# Side-chain edits in a nanobody designed against a Veillonella HxlR-type protein

The target was an HxlR-type helix-turn-helix domain-containing protein from Veillonella. The site combined helical surfaces, carrying both acidic and hydrophobic side chains, with a short turn and the strand that follows it.

Target sequence: MSTETKSVKHKKEKPTPCPSTICPVSVTLEIISGKWKGIILYHLFSGNKRFSELKALIEGVTHRSLTLQLRELEEDGIITRTVFPVIPPHVEYALSPLGRTMEPIINAMYDWGVAYSKLDIKETQNSVSN

Starting nanobody (VHH) sequence: QVQLQESGGGLVQPGGSLRLSCAASGFIESIYSDRWYRQAPGEEREFVAFITSSGEFTNYADSVKGRFTISRDNGKNTLYLQMNSLKPEDTAVYFCVAVDYSLQKSWGQGTQVTVSS

In silico complex, binder last:
């Protein structure tokens, strides 16, 4: 009998296949969905931030979009919103203990984005145009 | 599909306590997190508390931190909200919500909590 990789096996906890509607990757993608949620989390790894600080750090985000995405992150258990009893009220956003566990994911996204941005696609384009 | 039924609401004086329960039935193996929301008359629905199905992680709205505790009993498929030091502003209909791995939310029908002297 030839030595083949055994593809038939003992069934374990359902690792694959991964249909889009029930795949654990889909849960992660939905939690950080939208243009800004991953960027918000990235900036919170360095410390708690006020709304205005996040808005200043995230170029192009509107007040309304930032408000909505912070609310969704809180409702998903990823960030905590704290109101300090001062005048005027001081509000800070922080990663929850669960949200902090996303740091390796967000850092990997950042690193991959940097690497992708450095691909030299223009050399191929220039050689074809002449 | 998951069915949820809240209970334990009622009338209580300020400073009092209530414990809400939410019994889950149906396809409960698909649930990865549970939440409580509340809605006061004329107001938008408000996040109250979150718990993972393992019970390992919780999160609370700032307005209830230190007063409310979310918990679960996986042997009874029941979610709880212990509410202490109740205030008139806690008056609302409270809903439990289960979230499955398809990110679908199943809502209970709500239980009324009224805090008044």
């Amino acid at each position: 009998m030839s030595t083949e990789t055994k593809s038939v096996k003992h069934k374990k906890e359902k690792p694959t296949p991964c249909p889009s509607t029930i795949c654990p990757v889909s849960v992660t993608l939905e939690i950080i969905s939208g243009k800004w949620k991953g960027i918000i989390l990235y900036h919170l790894f360095s410390g708690n931030k006020r709304f205005s600080e996040l808005k200043a750090l995230i170029e192009g985000v509107t007040h309304r979009s930032l408000t909505l995405q912070l609310r969704e992150l809180e409702e998903d258990g990823i960030i905590t919103r704290t109101v300090f009893p001062v005048i005027p009220p001081h509000v800070e956003y922080a990663l929850s203990p669960l949200g902090r566990t996303m740091e390796p994911i967000i850092n990997a996204m950042y690193d991959w984005g940097v690497a992708y941005s450095k691909l030299d696609i223009k050399e191929t384009q220039n050689s074809v145009s002449n | 599909q998951v069915q949820l039924q809240e209970s334990g609401g009622g009338l209580v004086q300020p400073g009092g306590s209530l414990r809400l329960s939410c019994a889950a039935s149906g396809f409960i193996e698909s649930i990865y997190s549970d939440r409580w929301y509340r809605q006061a008359p004329g107001e938008e629905r408000e996040f109250v508390a979150f718990i993972t199905s393992s019970g390992e992680f919780t999160n609370y709205a700032d307005s209830v931190k230190g007063r409310f505790t979310i918990s679960r009993d996986n042997g009874k498929n029941t979610l709880y909200l212990q509410m202490n030091s109740l205030k008139p502003e806690d008056t609302a209909v409270y809903f439990c919500v289960a979230v499955d791995y398809s990110l679908q939310k199943s809502w209970g029908q709500g239980t009324q909590v009224t805090v008044s002297s």

All structures and outcomes reported here were computed, and remain plausible predictions that no experiment has checked. Numbering is sequential along each chain and follows no antibody scheme. Each variant was built from and compared with the baseline, the best design up to that point.

## CDR2 and CDR1 against the helices and turn

The first variant carried valine in place of Phe57, a binder CDR2 residue that lay against target Pro97 and Leu98. Its predicted interaction lost much strength against the baseline. The binder could no longer be placed reliably, suggesting that valine, although hydrophobic, was too short to cover this surface.

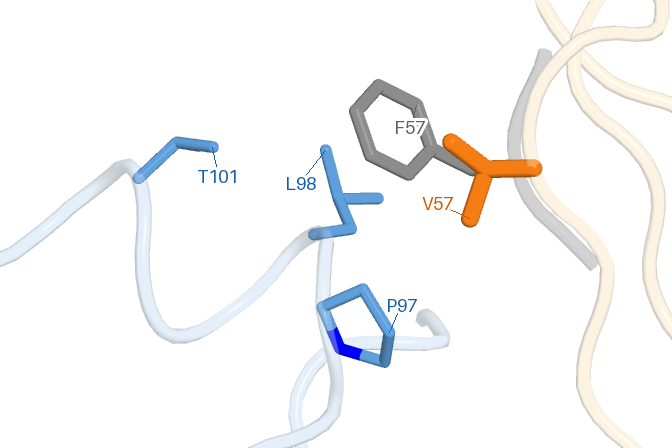
Valine in place of Phe57, overlaid on the earlier pose, with the old side chain gray, the new one orange, and target Pro97, Leu98 and Thr101 blue. Throughout, dashed lines are the polar contacts of just the one model drawn; a bond that most other predictions lack is treated as absent in the text.

Glutamine in place of Tyr32 was paired with glutamine in place of Phe50. The CDR1 tyrosine had touched target Val27, and the CDR2 phenylalanine target Asp76, Gly77 and Leu98. With these edits, the binder likely ranked far below the baseline. No dependable binding geometry emerged. Exchanging rings for polar amides probably removed hydrophobic packing, but the two effects could not be separated.

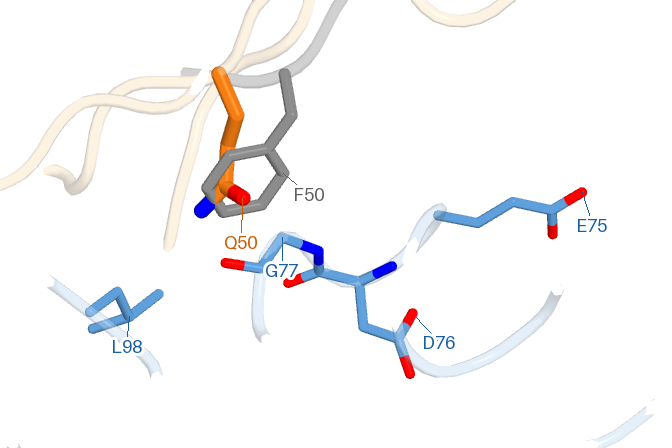
Glutamine in place of Phe50, near target Asp76, Gly77 and Leu98.

Isoleucine in place of Phe50 altered only the ring that met target Asp76, Gly77 and Leu98. Modeling suggested that the binder lost much of its affinity. Its position became uncertain despite the retained hydrophobicity. Glycine leaves the backbone exposed, and a flat ring may lie over it better than a branched chain.

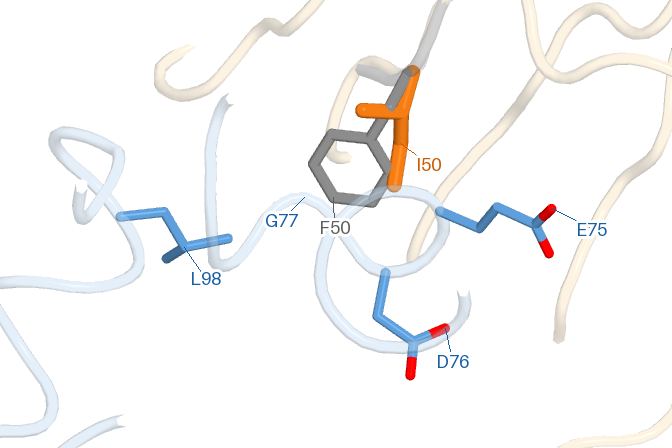
Isoleucine in place of Phe50, overlaid on the earlier pose beside target Asp76, Gly77 and Leu98.

## CDR3 near Val27 and CDR2 near Leu98 of the target

Methionine in place of Leu103 changed a CDR3 residue that contacted target Val27 and Glu30. The edit likely made the nanobody a tighter binder than the baseline, and it was carried forward. Methionine rested against Glu30 but no longer Val27. Its flexible, unbranched chain may have fitted better along the glutamate's nonpolar stem, although the contacts alone did not explain the gain.

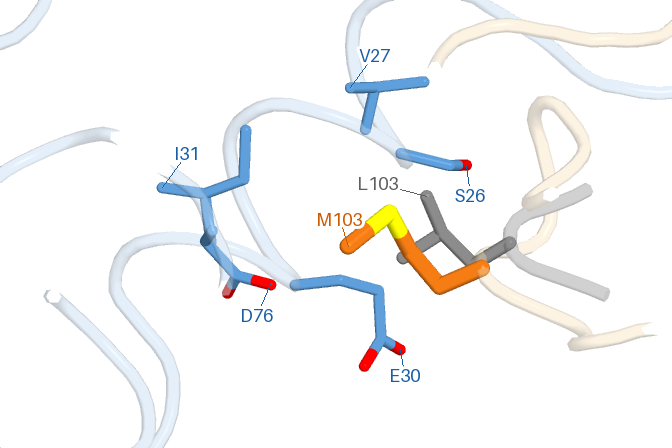
Methionine in place of Leu103, near target Val27, Glu30 and Ile31.

Lysine in place of Phe50 and valine in place of Phe57 together replaced the rings covering target Asp76, Gly77, Pro97 and Leu98. Given these edits, the variant was expected to fall far short of the baseline in binding. It yielded no trustworthy complex. Valine had been disruptive alone, so lysine's effect was unclear, but any attraction to Asp76 evidently did not compensate.

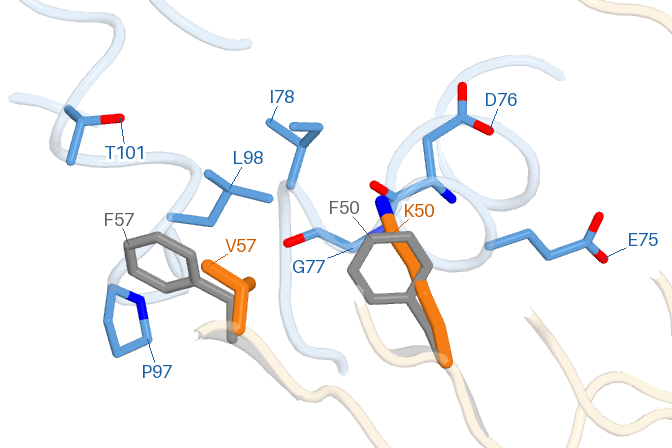
Lysine in place of Phe50 and valine in place of Phe57, overlaid on the earlier pose beside target Asp76, Gly77, Pro97 and Leu98.

The next variant combined valine in place of Phe57 with phenylalanine in place of Tyr101. Phe57 had met target Pro97 and Leu98, while Tyr101, in CDR3, touched target Ile22 and Val27 in this baseline. The modeled interaction lost a great deal of strength. Its geometry was unresolved, which the valine could account for, leaving the importance of the tyrosine hydroxyl unknown.

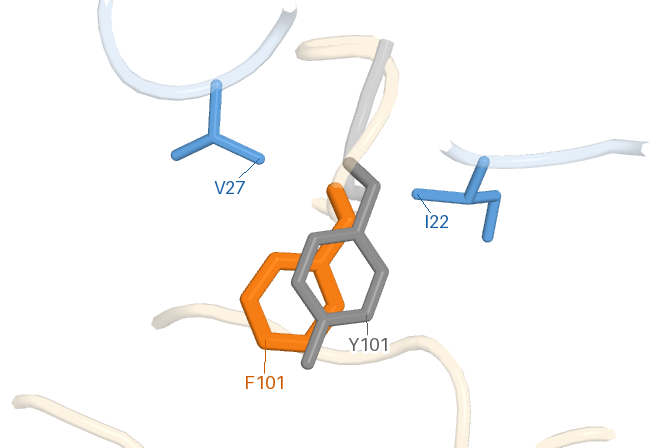
Phenylalanine in place of Tyr101, near target Ile22 and Val27.

Arginine in place of Tyr101 changed only the side chain facing target Ile22 and Val27. With this edit, the binder likely ranked far below the baseline. No reliable placement was found, probably because a charged, flexible side chain was a poor substitute for a ring against these nonpolar residues.

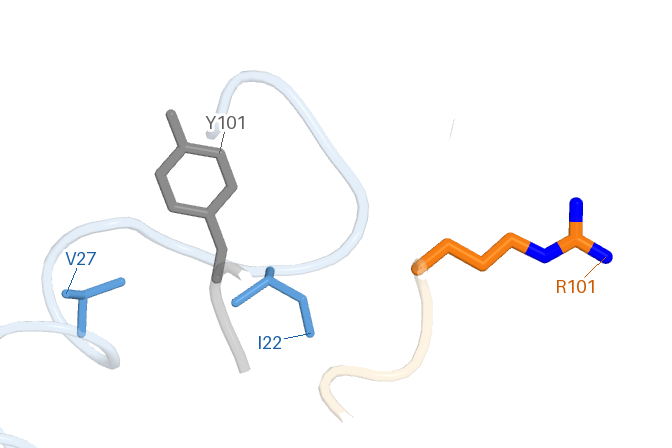
Arginine in place of Tyr101, overlaid on the earlier pose beside target Ile22 and Val27.

Asparagine in place of Phe57 put an amide where the ring had met target Pro97 and Leu98. Modeling suggested a large loss of affinity. The binder's orientation was uncertain, consistent with a small polar group offering little to this hydrophobic patch.

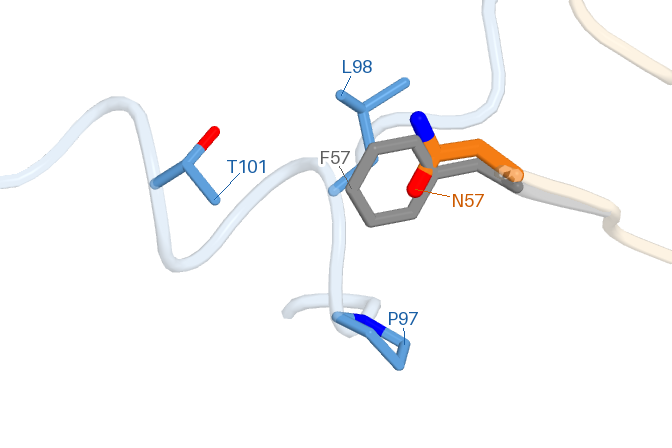
Asparagine in place of Phe57, overlaid on the earlier pose beside target Pro97, Leu98 and Thr101.

## The interface margins and the target's Pro97 patch

Alanine in place of Ser53 changed a CDR2 residue with no persistent target contact. The edit likely left the binder neither tighter nor looser, and the baseline stayed unchanged. Alanine made no lasting contact either, suggesting that the serine hydroxyl mattered little.

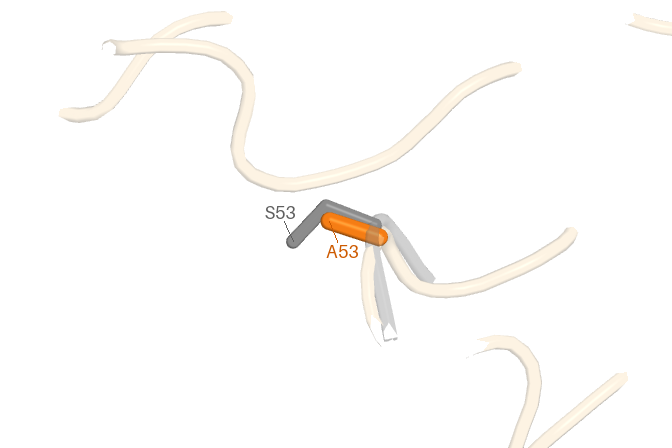
Alanine in place of Ser53, with no target residue close enough to show.

Valine in place of Phe57 was then combined with histidine in place of Tyr101. The original rings had contacted target Pro97 and Leu98, and target Ile22 and Val27, respectively. The variant was expected to fall far short of the baseline in binding. No well-defined complex resulted, as with every earlier Val57 variant, so histidine could not be judged separately.

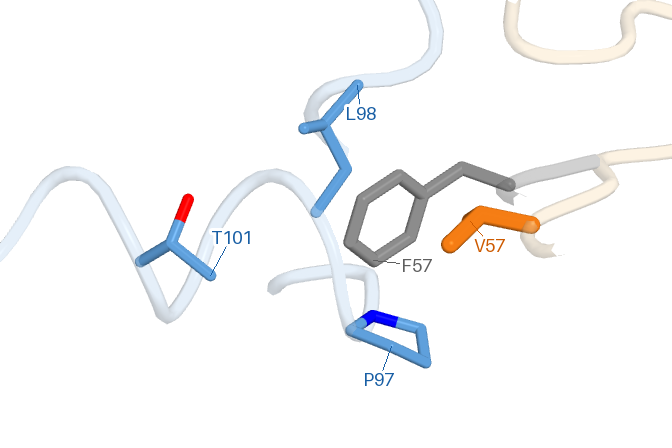
Valine in place of Phe57, overlaid on the earlier pose beside target Pro97, Leu98 and Thr101.

Tryptophan in place of Phe57 enlarged the ring lying against target Pro97 and Leu98. The predicted interaction lost strength against the baseline, though less than with valine or asparagine. Tryptophan kept those contacts and also reached target Thr101. An aromatic face apparently preserved the binding arrangement, while the extra bulk may have fitted less well.

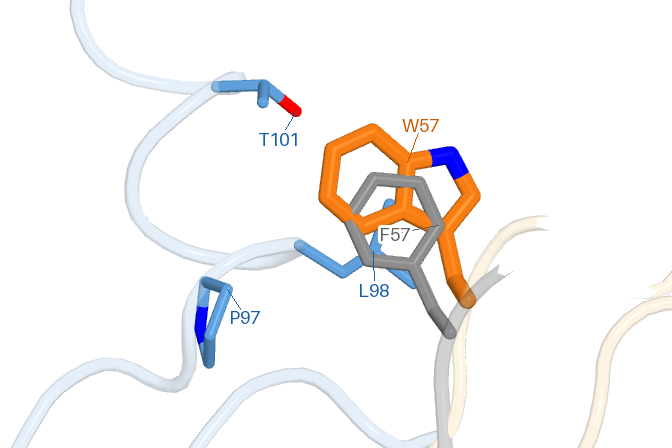
Tryptophan in place of Phe57, near target Pro97, Leu98 and Thr101.

Alanine in place of Ser53 was paired with lysine in place of Gln104, in CDR3. Neither original residue consistently touched the target. With these edits, the binder likely ranked above the baseline, and both were carried forward. Neither new residue formed a stable contact that would explain the gain. Because alanine alone had been neutral, the result pointed to lysine or the combination, perhaps through longer-range attraction to the acidic site.

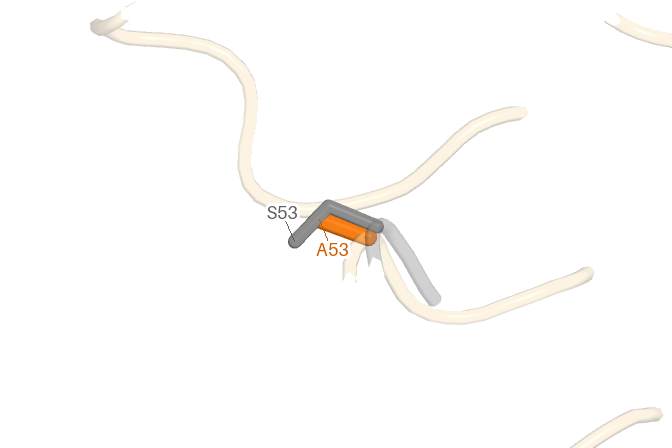
Alanine in place of Ser53, with no target residue within drawing range.

## The target's Gly77 turn and neighboring helices

Serine in place of Phe50 accompanied isoleucine in place of Tyr101. Phe50 had covered target Asp76, Gly77 and Leu98, and Tyr101 target Ile22 and Val27. Given these edits, the variant was expected to bind far less well than the baseline. It could not be positioned with confidence. Loss of either ring, or both, may have been responsible.

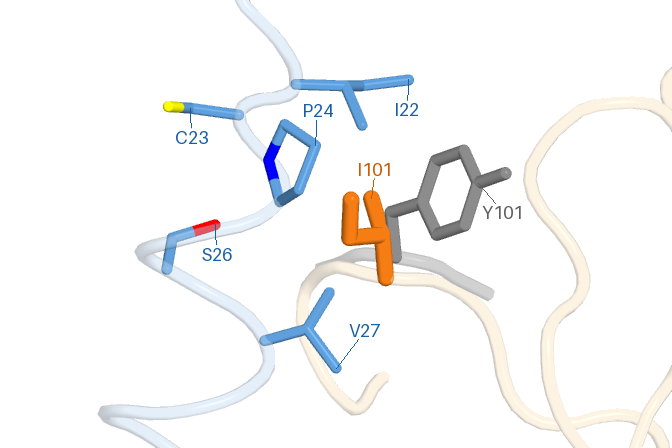
Isoleucine in place of Tyr101, overlaid on the earlier pose beside target Ile22, Pro24 and Val27.

Asparagine in place of Arg35 changed a CDR1 residue that formed a salt bridge with target Asp76 and a hydrogen bond to the backbone of target Glu75. The edit likely made the nanobody a much looser binder. No reliable complex remained. Being neutral and shorter, asparagine could not form the salt bridge and probably could not reach the backbone.

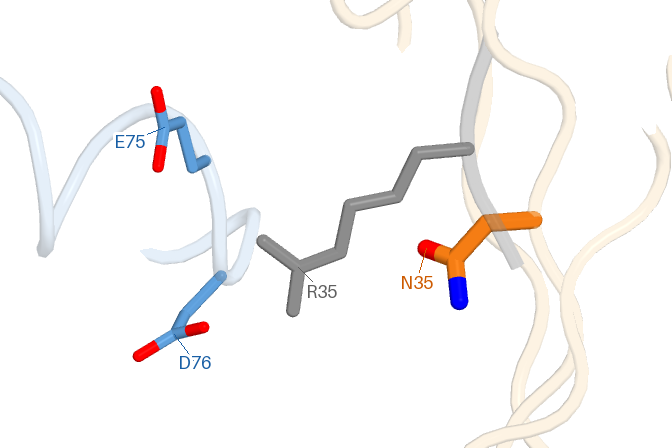
Asparagine in place of Arg35, near target Glu75 and Asp76.

Tyrosine in place of Phe57 was combined with arginine in place of Tyr101. In this baseline, Phe57 touched target Pro97, Leu98 and Thr101, and Tyr101 still met target Ile22 and Val27. The variant was expected to fall far short of the baseline in binding. Its placement was doubtful, but arginine alone had produced the same result, so tolerance for Tyr57 remained unknown.

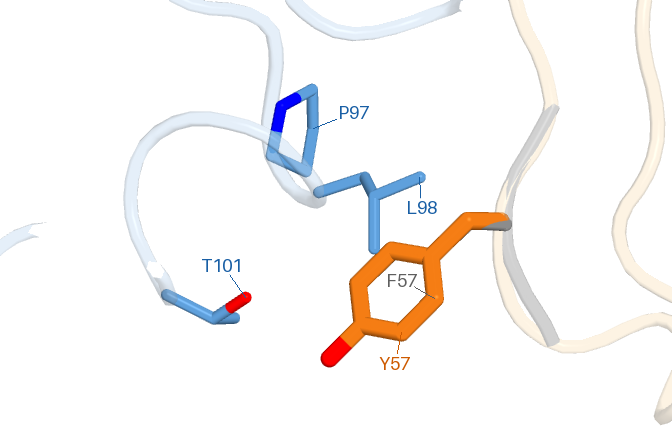
Tyrosine in place of Phe57, near target Pro97, Leu98 and Thr101.

Methionine in place of Phe57 put a flexible hydrophobic chain where the ring had met target Pro97, Leu98 and Thr101. The computed interaction lost much strength against the baseline. The binding geometry was again unresolved. Together with the milder loss from tryptophan, this suggested that the patch needed a rigid, flat surface as well as hydrophobicity.

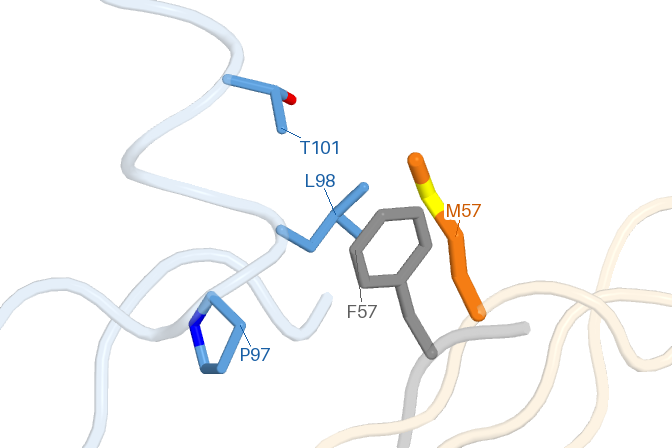
Methionine in place of Phe57, near target Pro97, Leu98 and Thr101.

Valine in place of Phe50 shortened the side chain over target Asp76, Gly77 and Leu98. Modeling suggested that the binder lost much of its affinity. As with isoleucine, no dependable arrangement emerged, supporting the inference that branched aliphatic chains could not reproduce the ring's reach across the turn.

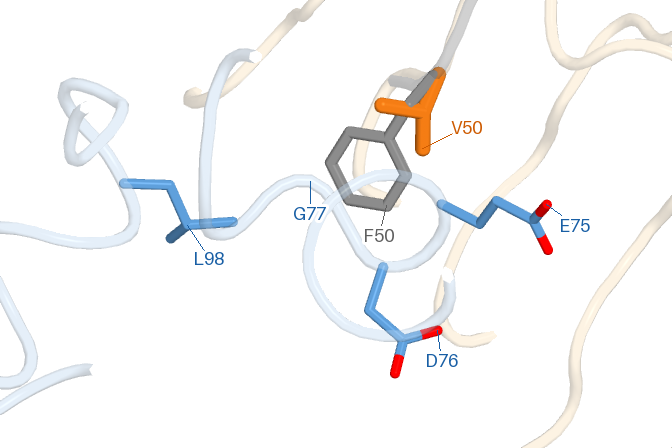
Valine in place of Phe50, overlaid on the earlier pose beside target Asp76, Gly77 and Leu98.

Isoleucine in place of Tyr32 replaced a CDR1 ring that touched target Val27 and Ile31 in this baseline. The edit likely made the nanobody a tighter binder, and it was kept. Isoleucine contacted only Val27, so the gain did not come from reaching more residues. A compact aliphatic chain may have fitted this helical surface more comfortably.

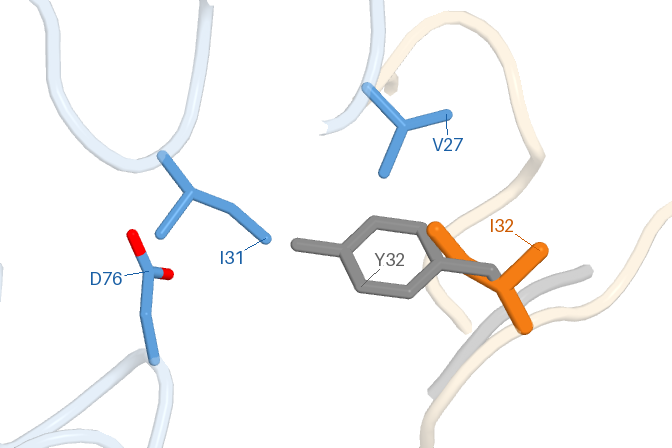
Isoleucine in place of Tyr32, near target Val27, Ile31 and Asp76.

## The whole interface

The best design carried isoleucine in place of Tyr32, alanine in place of Ser53, methionine in place of Leu103 and lysine in place of Gln104. It was predicted to bind far better than the starting nanobody, and its interface was modeled with confidence.

Final sequence: QVQLQESGGGLVQPGGSLRLSCAASGFIESIISDRWYRQAPGEEREFVAFITASGEFTNYADSVKGRFTISRDNGKNTLYLQMNSLKPEDTAVYFCVAVDYSMKKSWGQGTQVTVSS

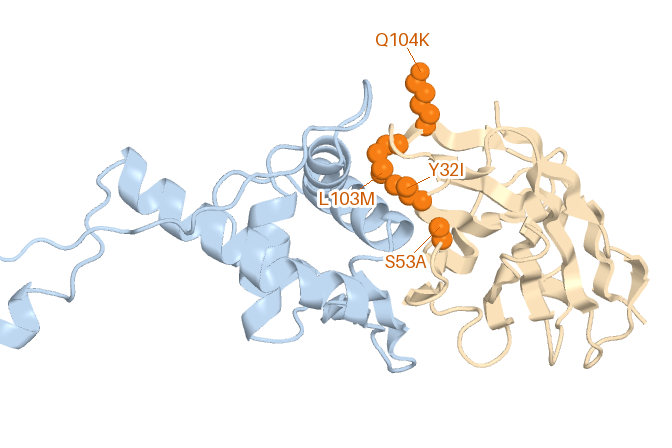
The final complex, with the target pale blue, the binder pale orange and the side chains that differ from the start as orange spheres.

Unedited framework residues also contributed to this interface. Binder Tyr37 hydrogen-bonded to target Glu75, binder Phe47 lay against target Glu74 and Glu75, and binder Asp62 hydrogen-bonded to the backbone of target Val83. In CDR2, Asn59 formed hydrogen bonds with target Thr80 and the backbones of target Glu74 and Ile79. Their tolerance for substitution was not tested.

The predictions favored a binder with Phe50 over the target's Gly77 turn, Phe57 against target Pro97 and Leu98, and Arg35 paired with target Asp76. Along the target surface formed by Ile22, Val27 and Glu30, they favored binder Tyr101, a compact hydrophobic isoleucine at position 32 and a flexible methionine at 103. Lysine at binder position 104, tested only alongside Ala53, appeared useful without steady contact. The predictions argued against branched aliphatic chains at binder position 50, nonaromatic residues or, less severely, tryptophan at 57, arginine at 101, and a short neutral side chain at 35. Overall, they rewarded side chains matched to the local shape and charge more than those that simply touched more of the target.